The surface this antibody Fv covers is made of a loop carrying a histidine and a phenylalanine, the helical stretch that follows it, and nearby strands and loops. It belongs to a DUF3887 domain-containing protein from Prevotellaceae. All structures here are computed, and each mutation's effect is inferred from those predictions rather than measured.

Target sequence: MIELKHKKYIIGIVLFSALFMGCGQDHQARSLIKDFVKSDMSIEDFDILQWSDIQSAHFVSDSIIQVMRQRAVECRQVKPSTKYHQRTDDLKFIHVKYVTHKDTVKQTFYLDDAMTGIVSFKTD

Starting Fv: VH: EVQLVESGGGLIQPGGSLRLSCAASGLTLSKYQISWVRQAPGKGLEWVSVLVTSGSTYYAGSVKGRFTISRDNSKNTLYLQMNSLRAEDTAVYYCARYDRKHGPDVWGQGTTVTVSS VL: DIQMTQSPSSLSASVGDRVTITCRASQSIGYQLNWYQQKPGKAPKLLIYAASLLFSGVPSRFSGSGSGTDFTLTISSLQPEDFATYYCQQLDSSTSFTFGPGTKVDIK

Structure prediction before any mutation:
């Protein structure tokens, strides 16, 4: 009885943890992006219209990351002092569509494999 | 000097199998993404497969389920096992190293596969 | 899959001409585009990476520009060794890494 009850709770905890980690990774990635848009891009008011699924990127070179980072400064989307997370060999990416009072914006954000920080972004 | 050398091409009947090899010198294959790219006679380049540094593999839809990419680290050699070969698999097959800065920057000279009855 | 087109499919030009080749993607690929040169019987050679960055050892007469869906390779003054076929390749897709169909540059 007690052993079966502990297995039932352990199974439930594992299932909940797996669901929370999956939802947590989506929530964590989306939160990082929203914070980046507000803080580093200085967009105070915006409404998310759509998120894509999180996908893996296999051929994003260091040069592509540098081009994306430099273009963001050139287009005055971020400050030159903007700090990005260090890349991992594989990256995750997500598309976002959002509205400001002026424009509808479509962007792709690249994160490290563990989705702990923003590595780069591009406007679509 | 960094080199990639493909081998194992030849003439095979439809439905047959071949294994291509890509031997590397001047680089450690396990530190790089390595791709197979093919070119049919008179046609353009077609990406076939990639093995990433984590060991994961990816395939073009046209070869998925029939081709298998693999690596033997002790021989510093990449392989492409090709099964259920079709006439449209006739091509020169190149291996190419993916450099994190540039992408595919080192190519072998290719090995020719001809699939005909 | 991301479709890549190139224009023109072939062209004839004289030594010293300015040559412009275009590549179009069916959806935005940002800057994730490479250009390659291939001579008959030879493996492709990387010319341009990240849309506009010149690969080491490539002559400065080659340049790349563009972003998003429209990209251009320019040869400012065509040389005899530049007669070849030129391919673009997108590297934005997580499932395929398509090449353009190629542009053949012939001597006039």
């Amino acid at each position: 009885m007690i052993e079966l009850k502990h297995k039932k709770y352990i199974i439930g905890i594992v299932l909940f943890s797996a669901l929370f980690m999956g939802c947590g990774q989506d929530h964590q990635a989306r939160s990082l992006i929203k914070d980046f848009v507000k803080s580093d891009m200085s967009i105070e008011d915006f409404d998310i219209l759509q998120w894509s699924d999180i996908q893996s990127a296999h051929f994003v070179s260091d040069s592509i990351i540098q081009v994306m980072r430099q273009r963001a400064v050139e287009c005055r989307q971020v400050k030159p002092s903007t700090k990005y997370h260090q890349r991992t060999d594989d990256l995750k990416f997500i598309h976002v569509k959002y509205v400001t009072h002026k424009d509808t914006v479509k962007q792709t954000f690249y994160l490290d494999d563990a989705m702990t920080g923003i590595v780069s972004f591009k406007t679509d | 000097e960094v080199q990639l050398v493909e081998s194992g091409g030849g003439l095979i009947q439809p439905g047959g199998s071949l294994r291509l090899s890509c031997a590397a010198s001047g680089l450690t294959l396990s530190k790089y993404q390595i791709s197979w790219v093919r070119q049919a006679p008179g046609k353009g380049l077609e990406w076939v497969s990639v093995l990433v540094t984590s060991g994961s593999t990816y395939y073009a839809g046209s070869v998925k389920g029939r081709f298998t990419i693999s690596r033997d680290n002790s021989k510093n050699t990449l392989y492409l096992q090709m099964n259920s070969l079709r006439a449209e698999d006739t091509a020169v097959y190149y291996c190419a190293r993916y450099d994190r800065k540039h992408g595919p920057d080192v190519w072998g000279q290719g090995t020719t596969v001809t699939v005909s009855s | 899959d991301i479709q890549m087109t190139q224009s023109p499919s072939s062209l004839s030009a004289s030594v010293g001409d300015r040559v412009t080749i275009t590549c179009r993607a069916s959806q935005s690929i940002g800057y994730q585009l490479n250009w390659y040169q291939q001579k008959p019987g030879k493996a492709p050679k990387l010319l341009i990476y990240a849309a506009s960055l010149l690969f080491s050892g490539v002559p400065s007469r080659f340049s790349g520009s563009g972003s998003g869906t429209d990209f251009t390779l320019t040869i400012s003054s065509l040389q005899p060794e530049d007669f070849a076929t030129y391919y673009c390749q997108q590297l934005d897709s997580s499932t395929s890494f398509t090449f353009g169909p190629g542009t053949k540059v012939d001597i006039k």

Numbering is sequential along each chain. Binder residues are marked VH or VL, and unmarked residues are the target's. Each round is built on and compared with the working design, meaning the best so far.

## Round 1: VH 33 and VL 92

Once VH p.Gln33Tyr + VL p.Asp92Tyr is introduced, the predicted interaction weakens sharply. In the starting design, VH Gln33 in CDR-H1 lies against Phe59 and hydrogen-bonds to the His58 backbone. VL Asp92 in CDR-L3 hydrogen-bonds to Tyr110 and forms a salt bridge with Lys122. The mutant cannot be placed reliably on the target. Added bulk and the lost charge pair are both plausible causes.

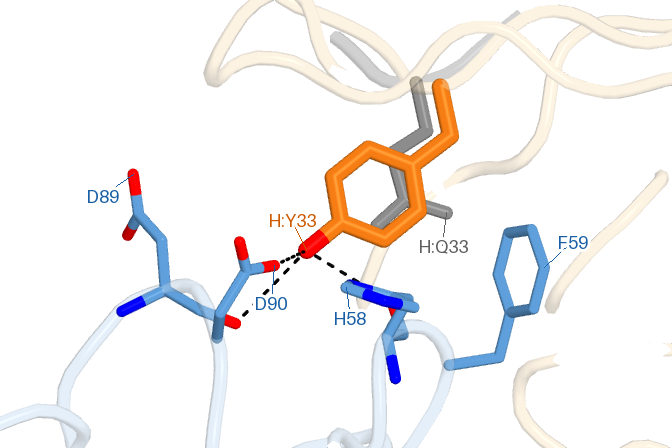
VH p.Gln33Tyr near His58 and Phe59, with the old side chain gray, the new one orange and target residues blue. Only one of the repeated predictions is pictured each time, with dashes for its possible hydrogen bonds; the discussion ignores those that don't recur across predictions.

## Round 2: VH 102

The binder bearing VH p.His102Thr is predicted to perform like the working design. VH His102 in CDR-H3 has no consistent target contact, and threonine only grazes Ser61, so little seems to be at stake. The starting design stays.

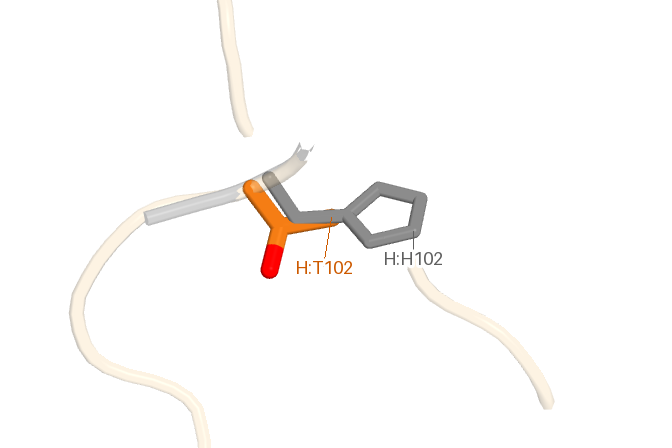
VH p.His102Thr, with no target residue close enough to be drawn.

## Round 3: VH 100

All told, the VH p.Arg100Asn variant is expected to bind about as before. VH Arg100 in CDR-H3 forms salt bridges with Asp62 and Asp89, but also presses against the positively charged Arg87. Asparagine keeps only the main-chain hydrogen bond with Asp62, while VL Ser93 and VL Phe97 pick up contacts with Ala57 and His58. Those gains and the relief of repulsion may offset the lost salt bridges. The mutation is not kept.

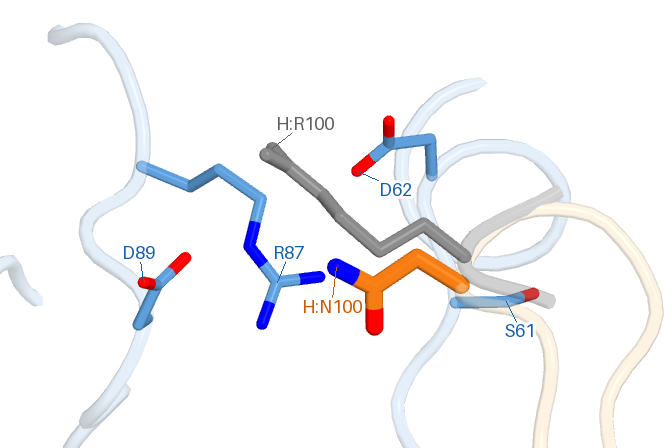
VH p.Arg100Asn near Asp62, Arg87 and Asp89.

## Round 4: VL 32 and VL 50

VL p.Gln32Glu + VL p.Ala50Glu appears to impair predicted binding severely. VL Gln32 in CDR-L1 touches Ile64 and hydrogen-bonds to Tyr110, while VL Ala50 in CDR-L2 sits against Ser63 and Ile64. With the glutamates, no dependable complex emerges. Burying carboxylates beside hydrophobic Ile64 is probably costly, though neither is tested alone.

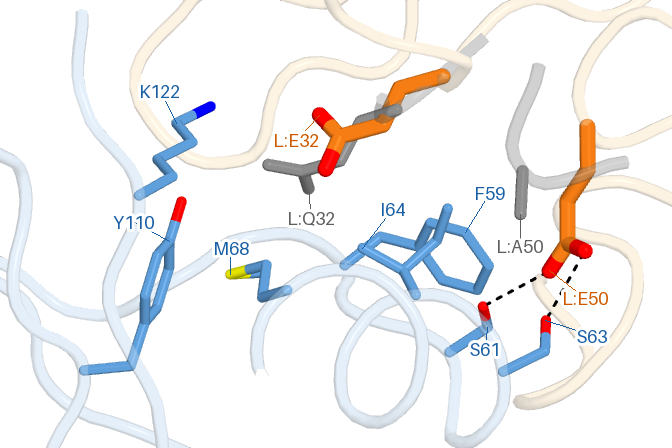
VL p.Gln32Glu + VL p.Ala50Glu near Ser63, Ile64, Tyr110 and Lys122.

## Round 5: VH 101 and VH 102

Once VH p.Lys101Ser + VH p.His102Thr is introduced, the modelled interaction persists essentially unaltered. VH Lys101 bonds to Ser63 through its backbone, which serine can do too, adding a link between the two main chains. VH Thr102 makes no steady contact, and VL Ser94 and VL Phe97 now reach His58. This CDR-H3 tip seems to work mainly through its backbone. The starting design remains in place.

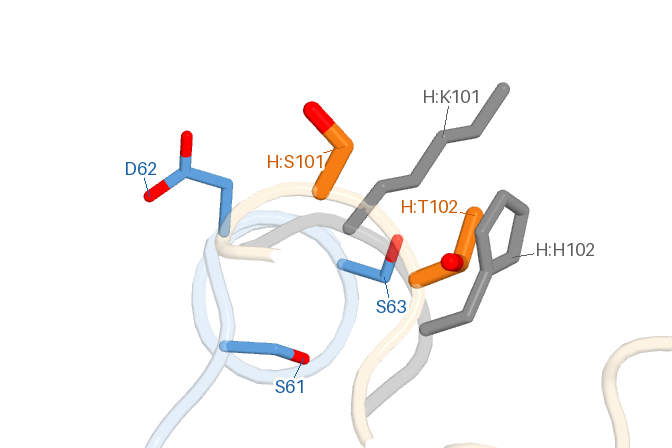
VH p.Lys101Ser + VH p.His102Thr near Ser61, Asp62 and Ser63.

## Round 6: VH 33 and VH 100

The binder bearing VH p.Gln33Gly + VH p.Arg100Ser falls far short of the working design in the prediction, and its position on the target is uncertain. Glycine removes the side chain that meets His58 and Phe59, and serine cannot form salt bridges with Asp62 and Asp89. Since losing the arginine is tolerated in round 3, glycine is a reasonable suspect, but serine need not behave like asparagine.

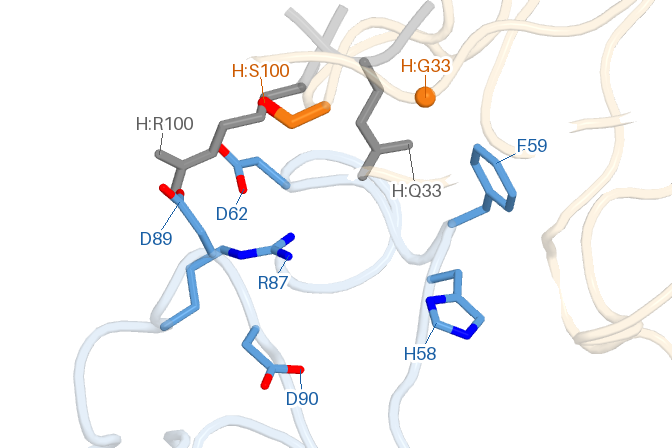
VH p.Gln33Gly + VH p.Arg100Ser near His58, Phe59, Asp62, Arg87 and Asp89.

## Round 7: VH 33 and VL 97

All told, the VH p.Gln33Thr + VL p.Phe97Trp variant is predicted to bind much more strongly. Threonine gives up the glutamine's bond to the His58 backbone and only brushes Phe59. In CDR-L3, tryptophan rests against Phe59 as the phenylalanine does, but offers a broader ring. The contacts alone do not explain so large a gain. Shrinking one wall around Phe59 while enlarging another may improve the fit, but credit goes to the pair, which enters the working design.

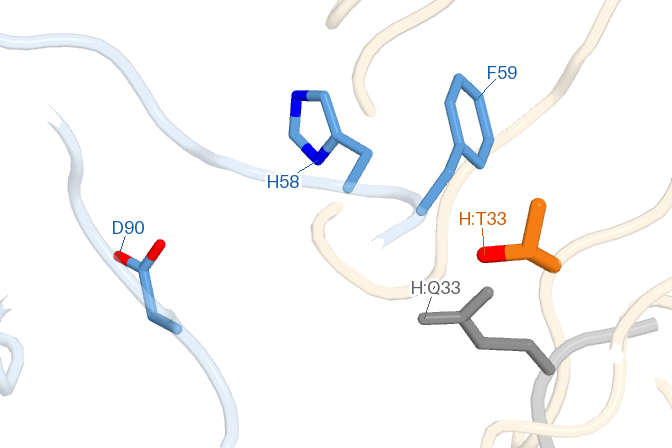
VH p.Gln33Thr near His58 and Phe59.

## Round 8: VH 98 and VL 93

VH p.Tyr98Phe + VL p.Ser93Asp appears to improve predicted binding. By this stage, VH Tyr98 in CDR-H3 both touches Phe59 and hydrogen-bonds to its backbone. Phenylalanine loses that bond but contacts Phe59 and Ser61, and VH Thr33 settles against Phe59. VL Asp93 merely skims Phe59, as the serine does. Removing the hydroxyl may let the pocket close more snugly, although the aspartate could contribute too. Both mutations are carried forward.

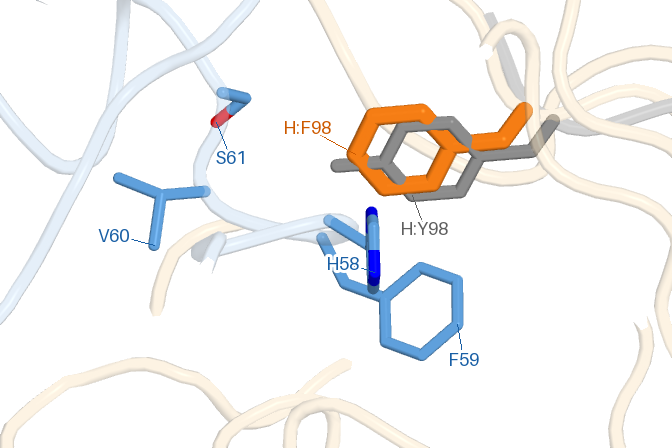
VH p.Tyr98Phe near Phe59, Val60 and Ser61.

## Round 9: VH 100 and VL 94

Once VH p.Arg100Ser + VL p.Ser94Val is introduced, the predicted interaction weakens greatly, leaving no trustworthy binding mode. Serine again removes the charge that pairs with Asp62 and Asp89. VL Ser94 in CDR-L3 lies against Phe93, where a branched valine might be crowded. VH Ser100 features in this setback and in round 6, but always with a partner, so its role is unresolved.

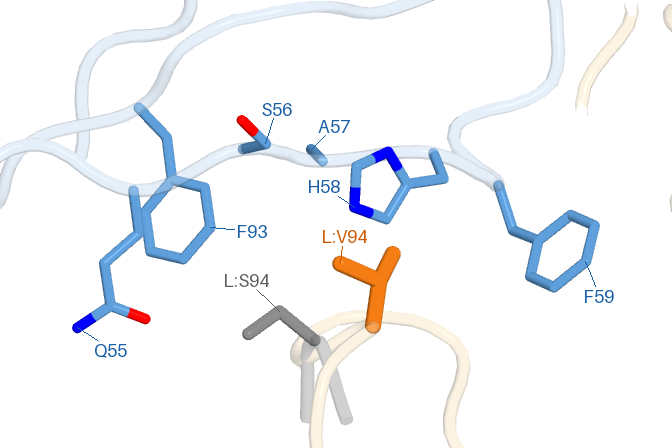
VL p.Ser94Val near His58, Phe59 and Phe93.

## Round 10: VL 91 and VL 97

The binder bearing VL p.Leu91Tyr + VL p.Trp97Phe is predicted to underperform the working design by a wide margin. Both CDR-L3 positions still contact Phe59. The tyrosine also reaches Ile64, and VL Asp93 gains contacts with Phe93 and Tyr110. However, VH Tyr58 loses His58 and VH Phe98 loses Ser61. Reshaping the pocket seems to draw the target toward VL at the expense of VH, and either mutation could be responsible.

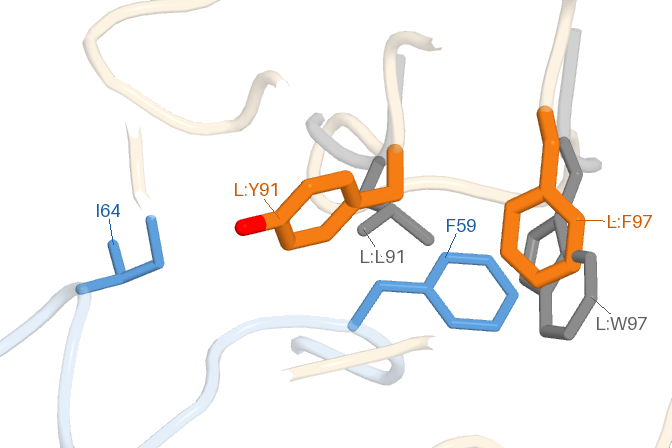
VL p.Leu91Tyr + VL p.Trp97Phe near Phe59 and Ile64.

## Round 11: VH 98 and VL 31

All told, the VH p.Phe98Tyr + VL p.Tyr31Lys variant is expected to bind much more weakly, and its docking is unreliable. The first mutation restores a hydroxyl beside Phe59 and Ser61. The second removes a CDR-L1 ring that covers Val67 and Arg71 and hydrogen-bonds to the arginine, putting a like charge there instead. Since earlier designs accommodate VH Tyr98, the lysine is the likelier cause.

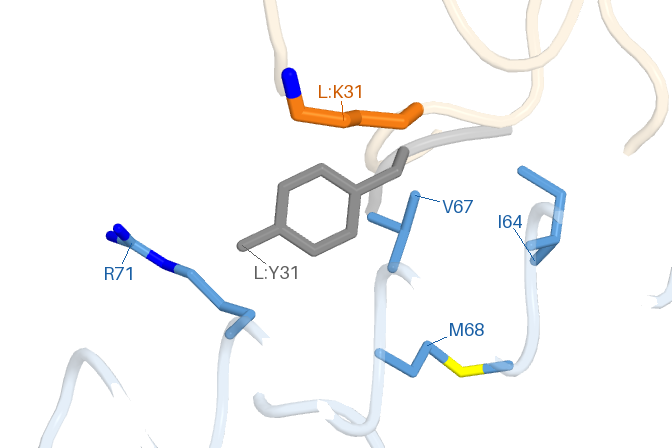
VL p.Tyr31Lys near Val67, Met68 and Arg71.

## Round 12: VH 58

VH p.Tyr58Lys appears to impair predicted binding heavily. VH Tyr58 in CDR-H2 lies against His58 and hydrogen-bonds to it, whereas lysine finds no lasting partner. VH Val52 and VL Leu91 also lose Phe59, and VH Phe98 loses Ser61. New contacts from VL Gln32 to Lys122 and from VL Asp93 to Ala57 do not compensate. This single mutation suggests that the tyrosine helps seat the whole loop.

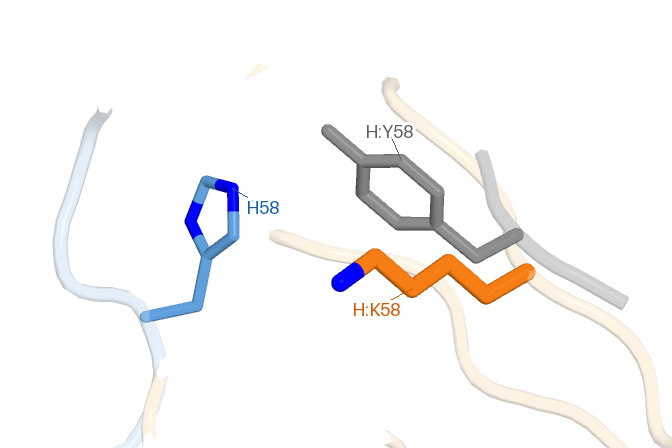
VH p.Tyr58Lys near His58.

## Round 13: VL 91

Once VL p.Leu91Lys is introduced, the modelled interaction weakens drastically. VL Leu91 gives Phe59 a nonpolar wall, and with lysine the complex no longer takes a credible shape. The likely problem is a charged group confined to a hydrophobic pocket.

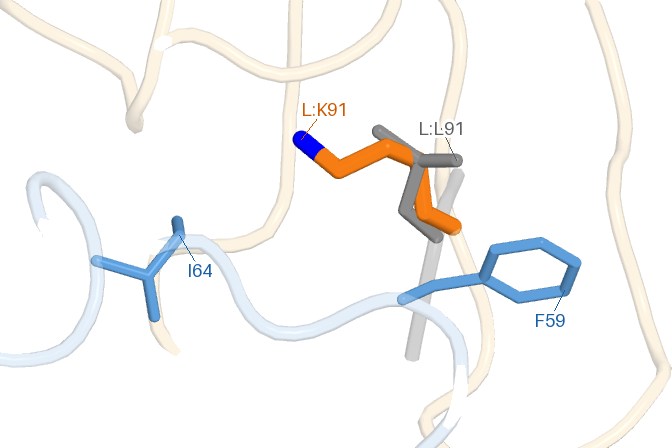
VL p.Leu91Lys near Phe59 and Ile64.

## Round 14: VL 29 and VL 91

The binder bearing VL p.Ile29Trp + VL p.Leu91Val is predicted to do far worse than the working design. At VL 29 in CDR-L1, either residue only grazes Lys122, and valine retains the leucine's contact with Phe59. Elsewhere, VL Asp93 gains main-chain bonds with His58 and Phe59 and touches Val60. Meanwhile VL Asp92 loses its Lys122 salt bridge, VL Ser28 loses Asp124, and VH Phe98 loses Ser61. A bulkier CDR-L1 or a shorter pocket wall could each cause such a shift.

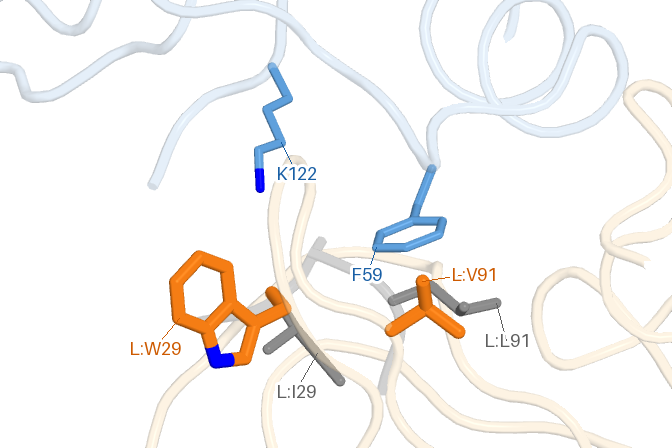
VL p.Ile29Trp + VL p.Leu91Val near Phe59 and Lys122.

## Round 15: VL 49

All told, the VL p.Tyr49Ile variant is predicted to bind more strongly. The framework residue VL Tyr49 presses on Ser63, while isoleucine only lightly touches Ser61 and Ser63. The gains come nearby: VH Lys101 forms a main-chain bond with Ser63, and VL Gln32 hydrogen-bonds to Tyr110 and contacts Lys122. The smaller side chain probably lets the helix settle closer, and it is kept.

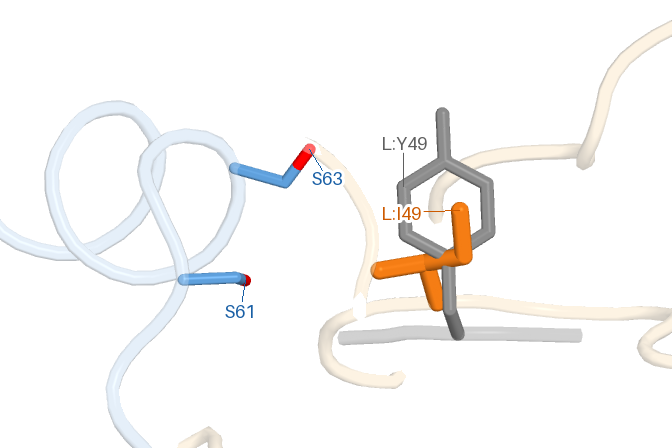
VL p.Tyr49Ile near Ser61 and Ser63.

## What this target wants

The best design overall carries VH p.Gln33Thr + VH p.Tyr98Phe + VL p.Tyr49Ile + VL p.Ser93Asp + VL p.Phe97Trp. Its interface is modelled with confidence, and it is predicted to bind far better than the starting design.

Final Fv: VH: EVQLVESGGGLIQPGGSLRLSCAASGLTLSKYTISWVRQAPGKGLEWVSVLVTSGSTYYAGSVKGRFTISRDNSKNTLYLQMNSLRAEDTAVYYCARFDRKHGPDVWGQGTTVTVSS VL: DIQMTQSPSSLSASVGDRVTITCRASQSIGYQLNWYQQKPGKAPKLLIIAASLLFSGVPSRFSGSGSGTDFTLTISSLQPEDFATYYCQQLDDSTSWTFGPGTKVDIK

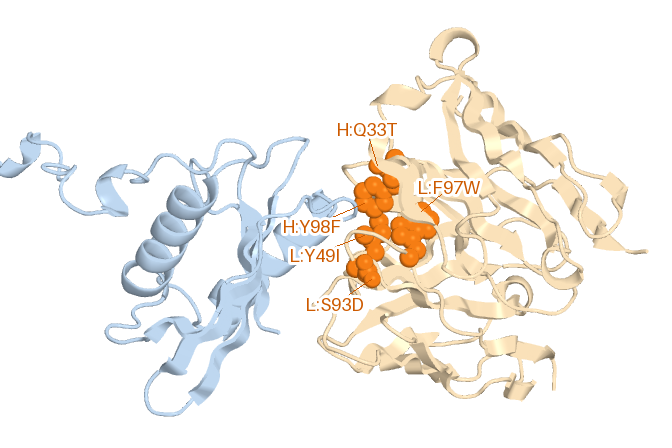
The final complex, with the target pale blue, the binder pale orange and side chains that differ from the start as orange spheres.

The predictions favor a snug, largely nonpolar pocket for Phe59, lined by VH Thr33, VH Val50, VH Val52, VH Phe98, VL Leu91 and VL Trp97. Beside it, His58 favors the ring and hydroxyl of VH Tyr58.

Along the helix, the preferred design has aromatic VL Tyr31 over Val67, Met68 and Arg71, small VL Ala50 and neutral VL Gln32 against Ile64, and isoleucine rather than tyrosine at VL 49. It also keeps VL Asp92 paired with Lys122. CDR-H3 holds Asp62 and Ser63 through its backbone, and VH 100 to 102 tolerate some substitution without predicted gain.

The clearest things to avoid are lysine at VH 58 or VL 91. Glutamates beside Ile64, lysine facing Arg71, tyrosine or glycine at VH 33, serine at VH 100, and tyrosine or valine at VL 91 are also disfavored, though only paired mutations support those warnings. New contacts are a poor trade in these predictions when the hold on His58, Phe59 and Ser61 slips.